# Shaping a nanobody against a DUF1488 protein

The starting design is a 115-residue nanobody that sits against a largely helical surface of its target, a DUF1488 domain-containing protein from Pseudomonadota.

Target sequence: MVRRTHTPCAGGHDIPLSFPNGSRSYDPTRRRVRFWGYDSALEITFFVEVDALMPVDPQSEADPESAHAEAIALQAFDEGVARIREVAAAVHARRPAYSHHLTLSDF

Starting nanobody: QVQLQESGGGLVQAGGSLRLSCAASGSISEFFAPTWYRQAPGKQREWVATMLPGDRTIYASSVEGRFTLSRDNAKNTVYLQMNSLKPEDTAVYYCNLFSWRDQYWGQGTQVTVSS

Backbone model:
């Protein structure tokens, strides 16, 4: 009788998520910014909600499809990119997935 | 805490000019995308102008060619030069500054353009 115990996870160390792709894009319909990280060779898609970048202000009723709304959202992303990437890496480490949605509560 | 104070509003005849100022209690070089909005009675707040990196400015179509956005970092102040004013420009004008995860509003300054 052959007993099979387990296969050790050799070489499966926790390699830090990397962000070699500096691109990002704004989605006005969902009000979020898309960016990418890499888990080794695997591309991981991240979305961060605009409300996590700039918490909702009821007095700021700007049109989300306007040119200035995109420019402000992308600039807010760029200002916080180091922190956003830290959160993205932590979320992926806890629950690996091909895509993640980062909300205000993740920060 | 950052505080913003708008000034420079007032009553002006159509075709006239005003310059609005937005003075910040901290260095405005720490903020991005300085923006002016305006709100007429009974209307939603509407975007007027934004300053983007590289000294690029963008304007709402209703004000383009008449309004000019600028800043003076030494005075921690953003300016909106408003020329060729029309009665339709009558509103409370608000300055808005952004830092990461924050935005700051002034109390507003009234602009009234008489015909």
């Amino acid at each position: 009788m052959v007993r099979r115990t387990h296969t050790p996870c050799a070489g499966g160390h926790d390699i830090p998520l990397s962000f070699p792709n500096g691109s990002r894009s704004y989605d006005p319909t969902r009000r979020r910014v898309r960016f990418w990280g890499y888990d080794s060779a695997l591309e991981i898609t991240f979305f961060v909600e605009v409300d996590a970048l700039m918490p909702v202000d009821p007095q700021s009723e700007a049109d989300p499809e306007s040119a200035h709304a995109e420019a402000i959202a992308l600039q807010a992303f760029d200002e916080g990119v180091a922190r956003i990437r830290e959160v993205a890496a932590a979320v992926h480490a806890r629950r690996p997935a091909y895509s993640h949605h980062l909300t205000l509560s993740d920060f | 805490q950052v505080q913003l104070q708008e000034s420079g509003g007032g009553l002006v005849q159509a075709g006239g000019s005003l310059r609005l100022s937005c003075a910040a209690s901290g260095s405005i070089s720490e903020f991005f995308a300085p923006t002016w909005y305006r709100q007429a009675p009974g209307k939603q707040r509407e975007w007027v102008a934004t300053m983007l990196p590289g000294d690029r400015t963008i304007y709402a179509s209703s004000v383009e060619g008449r309004f000019t956005l600028s800043r003076d970092n030494a005075k921690n102040t953003v300016y909106l030069q408003m020329n060729s004013l029309k009665p339709e420009d009558t509103a409370v004008y608000y300055c808005n500054l952004f830092s990461w995860r924050d935005q700051y509003w002034g109390q507003g300054t009234q602009v009234t353009v008489s015909s």

All structures and binding outcomes here are computed predictions, with no assay behind them. Numbering runs sequentially along each chain, without an antibody scheme, and residues are the nanobody's unless assigned to the target.

In CDR3, Phe98 lies against target Met54 and Ile72, Trp100 reaches target Ile84 and Phe107, and Arg101 runs alongside target Leu53. CDR1 and CDR2 meet the helix carrying target His68 and Gln75, while framework Arg45 and Trp105 meet the target loop from Asp57 to Ser60. Each candidate is made from the working design, the best one so far.

## CDR3 and the patch around target Ile84

The first candidate combines Trp100Asp and Arg101Gln. Trp100 rests on target Gly80, Arg83, Ile84 and Phe107, and Arg101 hydrogen-bonds to the backbone of target Ala52 and Leu53. As a variant of the starting design, it is predicted to be a far weaker binder. No reliable pose emerges. Putting a carboxylate against a largely hydrophobic patch is probably costly, although the two replacements cannot be separated.

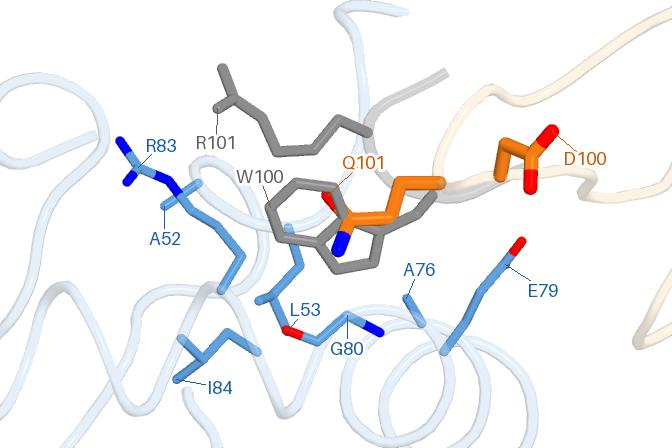
Arg101Gln and Trp100Asp near target Leu53, Arg83 and Ile84, with old side chains gray, new ones orange and target residues blue. Only one of the repeated predictions is pictured each time, with dashes for its possible hydrogen bonds; the text follows the consensus of the predictions, so the two can differ.

Next come Thr50Val and Trp100Phe. Thr50, in CDR2, only grazes target His68 and Ile72, while Trp100 occupies the patch just described. Per the model, the pair probably boosts affinity, and it enters the working design. Phe100 keeps tryptophan's partners and adds target Leu53 and Glu79, whereas Val50 has no stable contact. Arg45 gains a salt bridge to target Asp57, though Phe32 loses its packing. The smaller ring may fit better, but neither replacement is tested alone.

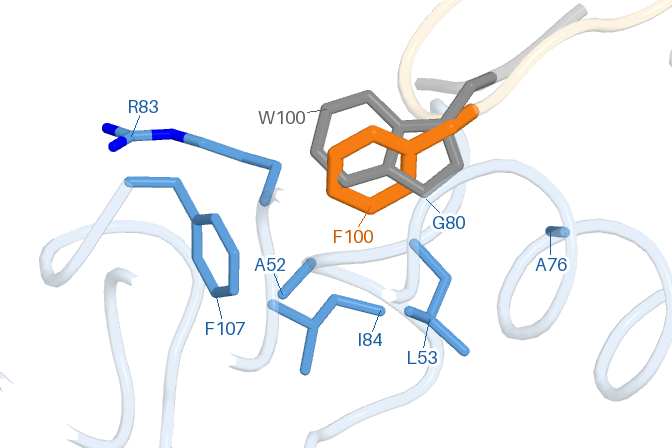
Trp100Phe among target Leu53, Gly80, Arg83, Ile84 and Phe107.

Ser99Thr adds a methyl group to a CDR3 residue that lightly brushes target Leu53 and Glu79. The computed verdict is that it strongly destabilizes binding. Thr99 makes no lasting contact, the nanobody shifts, and the Arg45 salt bridge disappears, although Phe32 regains its packing. Branching so near the backbone may disturb the loop's shape.

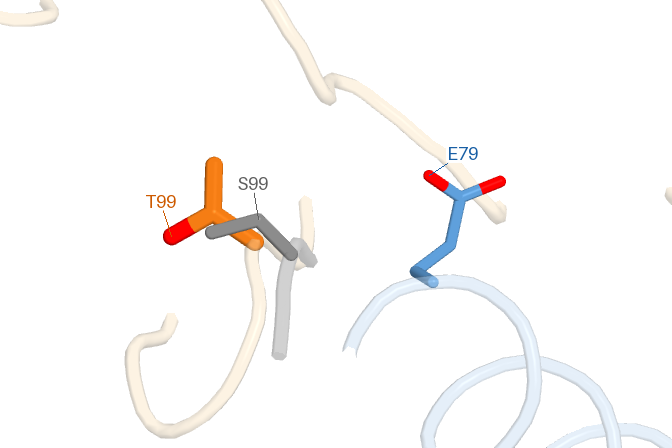
Ser99Thr beside target Glu79.

Phe100Leu replaces the ring lying against target Leu53, Ile84, Phe107 and their neighbors. Under this replacement, predicted affinity goes down sharply, and the complex has no dependable pose. Hydrophobic character alone seems insufficient: with these surrounding residues, leucine may fill the patch less well than phenylalanine.

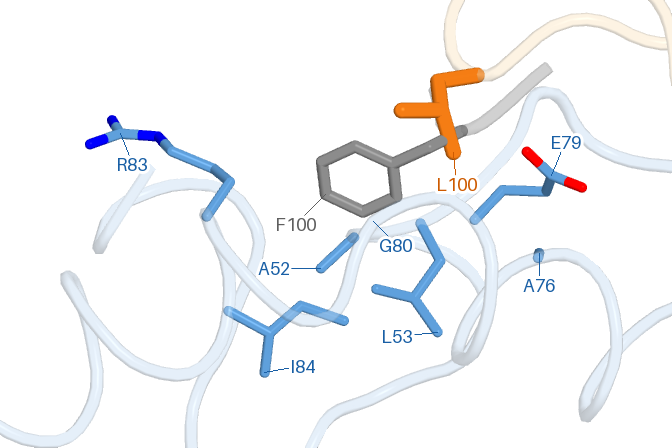
Phe100Leu near target Leu53, Glu79, Arg83 and Ile84.

## CDR1 and the CDR3 stretch facing target Leu53 and Pro55

Glu30Ala and Phe32Pro both alter CDR1, where Glu30 has no consistent partner and Phe32 just reaches target Glu79. The predicted change in binding is essentially none, so the working design stays. Pro32 only skims target Gln75 and Glu79, suggesting that neither position contributes much in this pose.

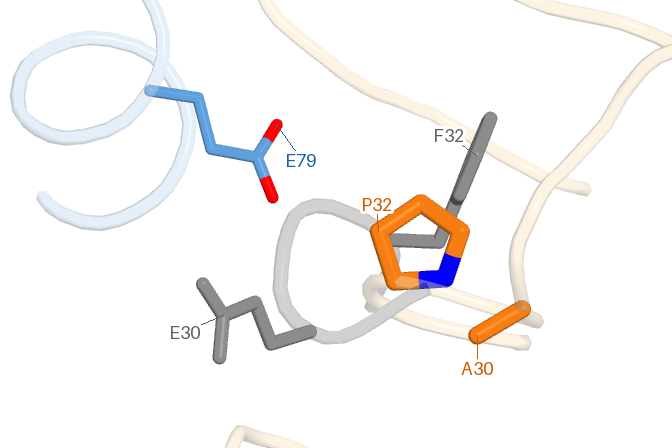
Phe32Pro and Glu30Ala with target Glu79.

Glu30His revisits that free position, together with Arg101Tyr. Arg101 pairs backbone to backbone with target Leu53 and leans on target Phe107. The resulting nanobody is modelled as a far looser binder than the working design, and it cannot be placed with confidence. Since position 30 tolerated alanine, suspicion falls on the rigid tyrosine ring standing in for a flexible arginine.

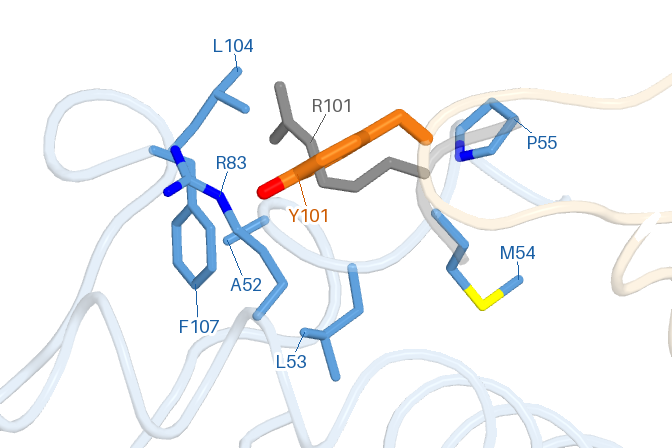
Arg101Tyr near target Ala52, Leu53, Leu104 and Phe107.

Asp102Thr changes a CDR3 residue at the very edge of target Pro55. This variant is predicted to be a stronger binder and becomes the working design. Thr102 touches that proline just as lightly, and Leu52 loses contact with target Ala71, so the contacts do not explain the gain. Removing a negative charge near an acidic target surface may help.

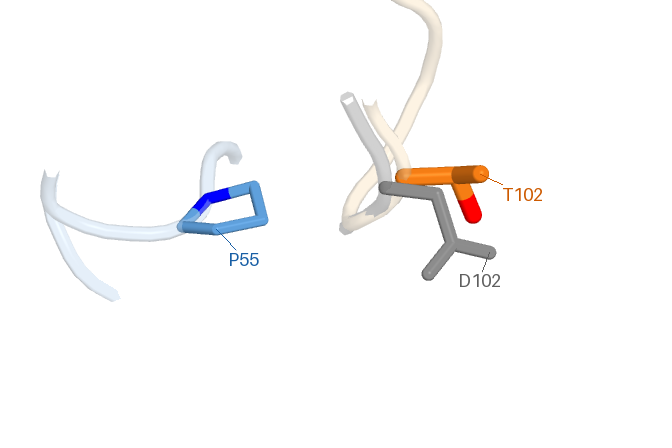
Asp102Thr beside target Pro55.

Ser99Glu is paired with Arg101Met. Ser99 lies close to target Leu53, Ala76 and Glu79, and Arg101 bonds to the backbone of target Ala52 and Leu53. Per the model, affinity probably drops a long way. Met101 keeps the backbone pairing and its contact with target Phe107, but cannot supply arginine's side-chain hydrogen bond. Glu99 finds no steady partner and may be repelled by target Glu79. Either could account for the loss.

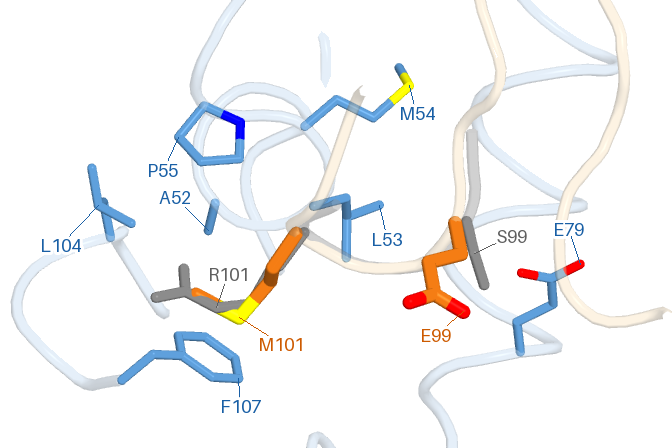
Arg101Met and Ser99Glu near target Ala52, Leu53, Glu79 and Phe107.

The next candidate carries Pro53Thr, Phe98Met, Arg101Met and Thr102Trp. Pro53, in CDR2, contacts target Gln75, and Phe98 covers target Met54, Ile72 and Gln75. Arg101 holds the target backbone, and Thr102 grazes target Pro55. The set is predicted to be strongly destabilizing for binding. Thr53 gains hydrogen bonds to target Gln75, but Met98 no longer reaches that residue, and Trp102 adds little. Losing the bond to target Ala52 again, along with the Arg45 salt bridge, plausibly outweighs the gains.

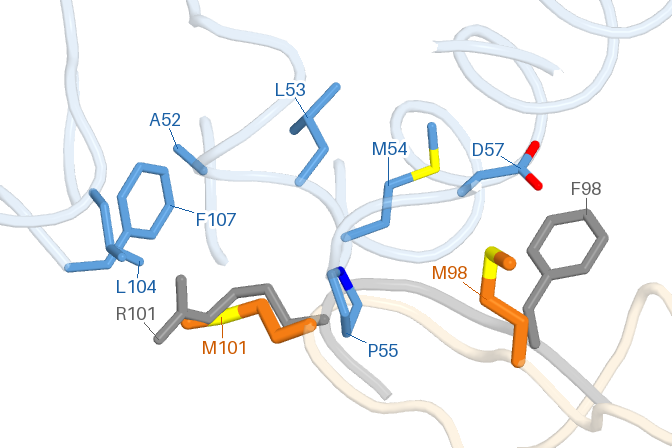
Arg101Met and Phe98Met near target Ala52, Leu53, Met54 and Phe107.

## CDR3 between target Pro55 and Glu79

Phe100His and Thr102Tyr change the ring on target Ile84 and Phe107 and the light contact with target Pro55. Under this pair, computed affinity falls steeply, with no trustworthy pose. Histidine's polar ring probably suits the hydrophobic patch poorly, though the tyrosine may share the blame.

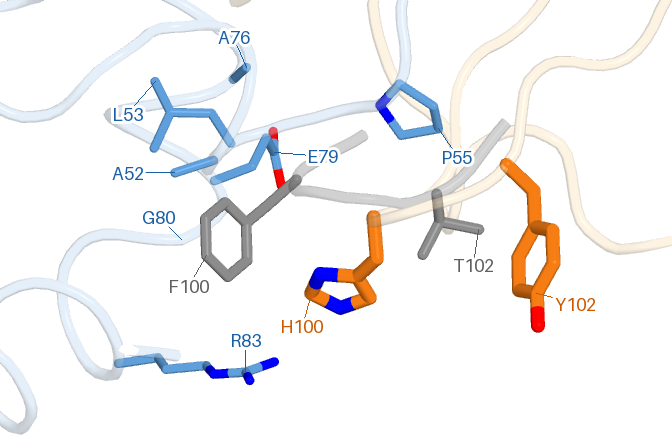
Phe100His and Thr102Tyr near target Leu53, Pro55, Gly80 and Arg83.

Ser99Arg puts a long cation where serine only brushes target Leu53, Ala76 and Glu79. The predicted change in binding is a decrease. Yet Arg99 forms a salt bridge with target Glu79, and the Phe100 backbone gains a hydrogen bond to the same residue. The contacts do not explain the loss; desolvating and immobilizing arginine may cost more than the bridge returns.

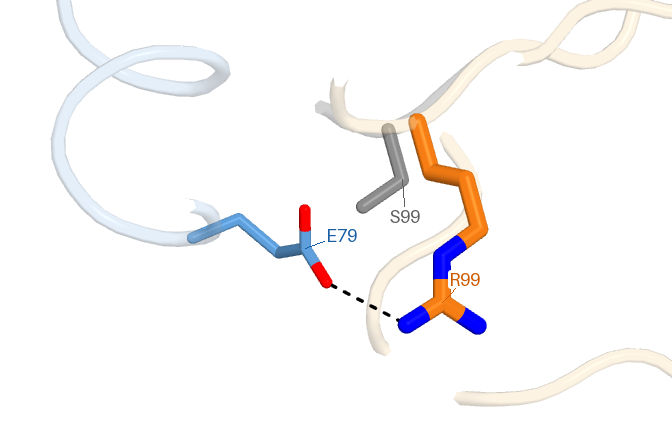
Ser99Arg beside target Glu79.

Phe100Asn comes with Gln103Arg. Phe100 fills the hydrophobic patch, and Gln103 hydrogen-bonds to the backbone of target Pro55. The result is expected to be a much looser binder than the working design, and no convincing pose is found. A small amide probably cannot replace the ring's packing, and arginine may also disrupt the backbone bond.

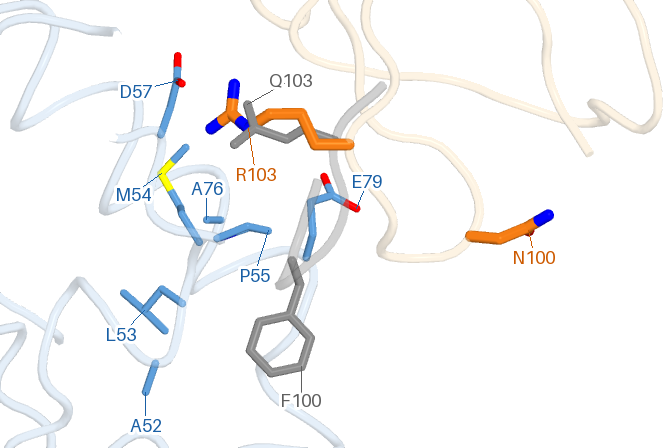
Phe100Asn and Gln103Arg, laid onto the earlier design's pose, near target Leu53, Pro55, Asp57 and Glu79.

Phe98Met and Ser99Tyr alter neighbors, the first lying on target Met54, Ile72 and Gln75, the second just reaching target Glu79. This variant is predicted to be about as effective a binder as the working design, and it is not carried forward. Met98 retains only target Met54, while Tyr99 lies against target Glu79, Phe31 meets target Asp78, and Tyr37 bonds to target His68. Gains and losses appear to cancel, so bulk at 99 can be accommodated in some settings.

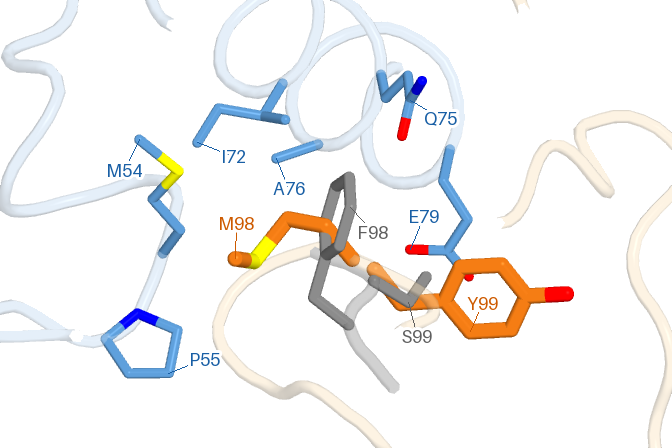
Phe98Met and Ser99Tyr near target Met54, Ile72, Gln75 and Glu79.

## The loops around target Gln75

Phe31Gly and Ser99Gly remove two side chains near target Glu79, which Phe31 presses against and Ser99 only brushes. Per the model, the pair probably raises affinity, and both glycines join the working design. The Gly31 backbone bonds to target Gln75, while target Glu79 gains packing from Phe32 and a hydrogen bond from the Phe100 backbone. Glycine may let the loops settle closer to the helix, though the credit cannot be divided.

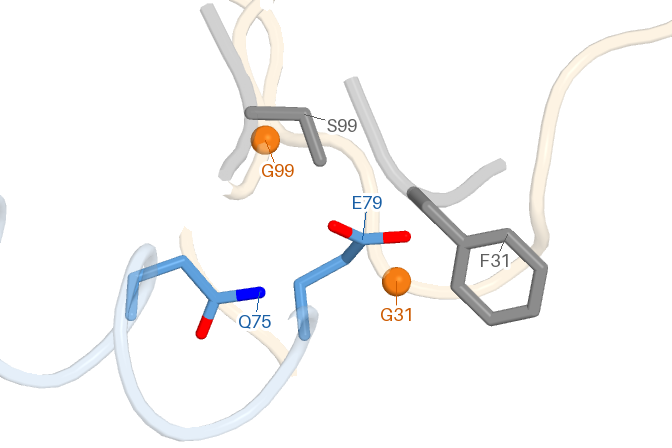
Ser99Gly and Phe31Gly with target Gln75 and Glu79.

Gly31Tyr, Phe32Met, Phe98Leu and Phe100His are tried together. Gly31 bonds to target Gln75, Phe32 rests on target Glu79, and the two CDR3 rings cover target Met54 and Ile84, among others. The modelled verdict is a large destabilization of binding, with no reliable pose. Histidine at 100 is again a plausible cause, but any of the four could contribute.

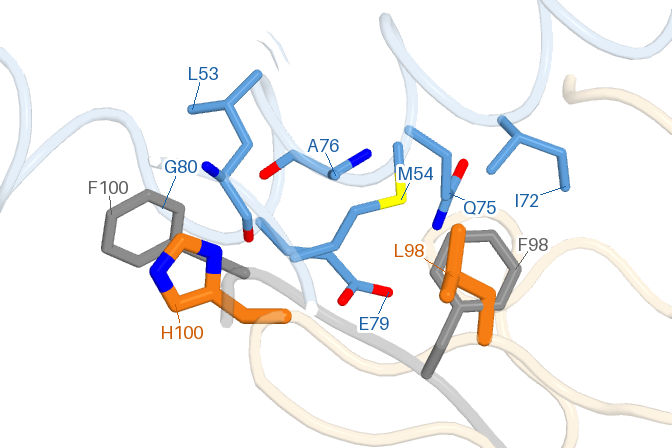
Phe100His and Phe98Leu near target Leu53, Met54, Ile72 and Gln75.

Gly31His, Phe32Thr, Phe98Tyr and Phe100Leu are tried at the same positions, starting from the same contacts. Under these replacements, predicted affinity goes up, and all four enter the working design. The pose shifts. His31 makes only glancing contacts, but Thr32 hydrogen-bonds to target Asp78, and Tyr98 spreads over target Met54, Pro55, Ile72 and Ala76. Target Gln75 leaves CDR2 and bonds to the nanobody's Thr35 and the backbones of Ala33 and Tyr98. Leu100 covers much the same patch as phenylalanine did. Leucine was costly on its own earlier, so its fit probably depends on the surrounding residues and the pose.

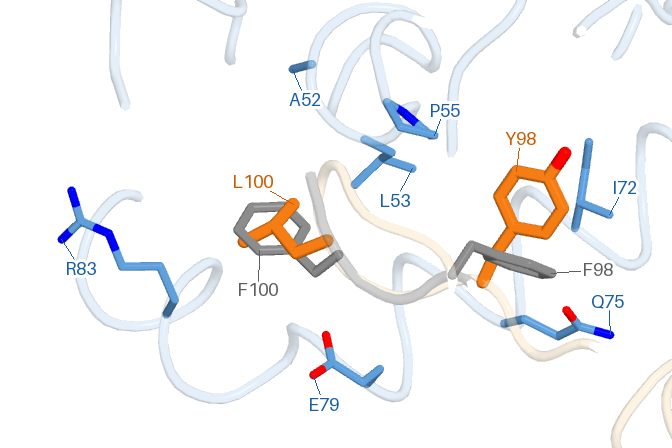
Phe100Leu and Phe98Tyr near target Leu53, Pro55, Ile72, Gln75 and Arg83.

Ser29Thr, Ala33Glu, Leu52Ile and Thr102Arg span all three loops. Ser29 contacts target Asp78, the Ala33 backbone bonds to target Gln75, Leu52 lies on target Ala67, Glu70 and Ala71, and Thr102 skims target Pro55. The computed change in binding is a large decrease. Without a dependable pose the cause is uncertain, but a glutamate at 33 could crowd the bonds around target Gln75.

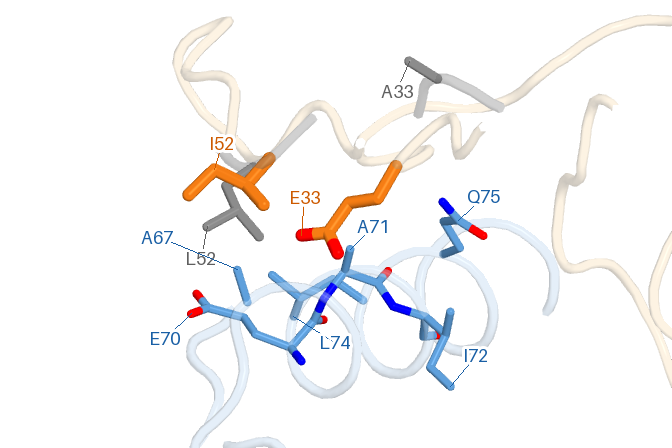
Leu52Ile and Ala33Glu, laid onto the earlier design's pose, near target Ala67, Glu70, Ala71 and Gln75.

Tyr98Phe, Gly99Asp, Arg101Phe and Gln103Arg all fall in CDR3. Tyr98 covers target Met54 and Ile72, and Gly99 sits near target Glu79. Arg101 now bonds to the backbone of target Asp51, Leu53 and Met54, and Gln103 bonds to target Asp57. The resulting nanobody is predicted to bind far more loosely than the working design, and its placement is unresolved. Losing arginine's hydrogen-bond donors and placing an acid near target Glu79 are both plausible causes.

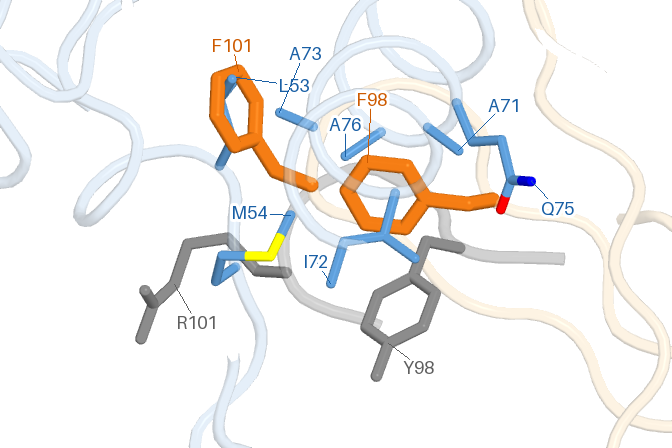
Arg101Phe and Tyr98Phe, laid onto the earlier design's pose, near target Leu53, Met54, Ile72 and Gln75.

## The whole interface

The best design carries Phe31His, Phe32Thr, Thr50Val, Phe98Tyr, Ser99Gly, Trp100Leu and Asp102Thr. It is predicted to bind far better than the starting nanobody, through a confidently modelled interface.

Final nanobody: QVQLQESGGGLVQAGGSLRLSCAASGSISEHTAPTWYRQAPGKQREWVAVMLPGDRTIYASSVEGRFTLSRDNAKNTVYLQMNSLKPEDTAVYYCNLYGLRTQYWGQGTQVTVSS

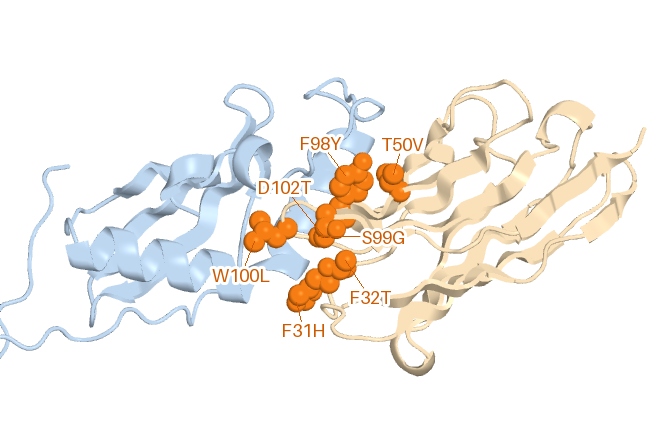
The whole final complex, with the target pale blue, the nanobody pale orange and side chains that differ from the start as orange spheres.

The predictions favor a CDR3 that combines hydrophobic packing with bonds to the target backbone. Position 100 needs a nonpolar side chain against target Leu53, Ile84 and Phe107: phenylalanine, or leucine in the final setting. An aromatic ring at 98 covers target Met54 and Ile72, and arginine at 101 holds the backbone around target Leu53. Glycine at 99 and a neutral threonine at 102 complete the favored loop.

Along the helix, the favored design surrounds target Gln75 and Asp78 with hydrogen bonds from Thr32, the Ala33 backbone and Thr35. Its Tyr37, Trp47, Val50 and Leu52 cover the stretch from target Ala67 to Ala71.

The predictions argue against polar or charged residues at 100 and against replacing Arg101, although both were tried only alongside other replacements. They also disfavor threonine or a charge at 99, even when that charge makes a salt bridge.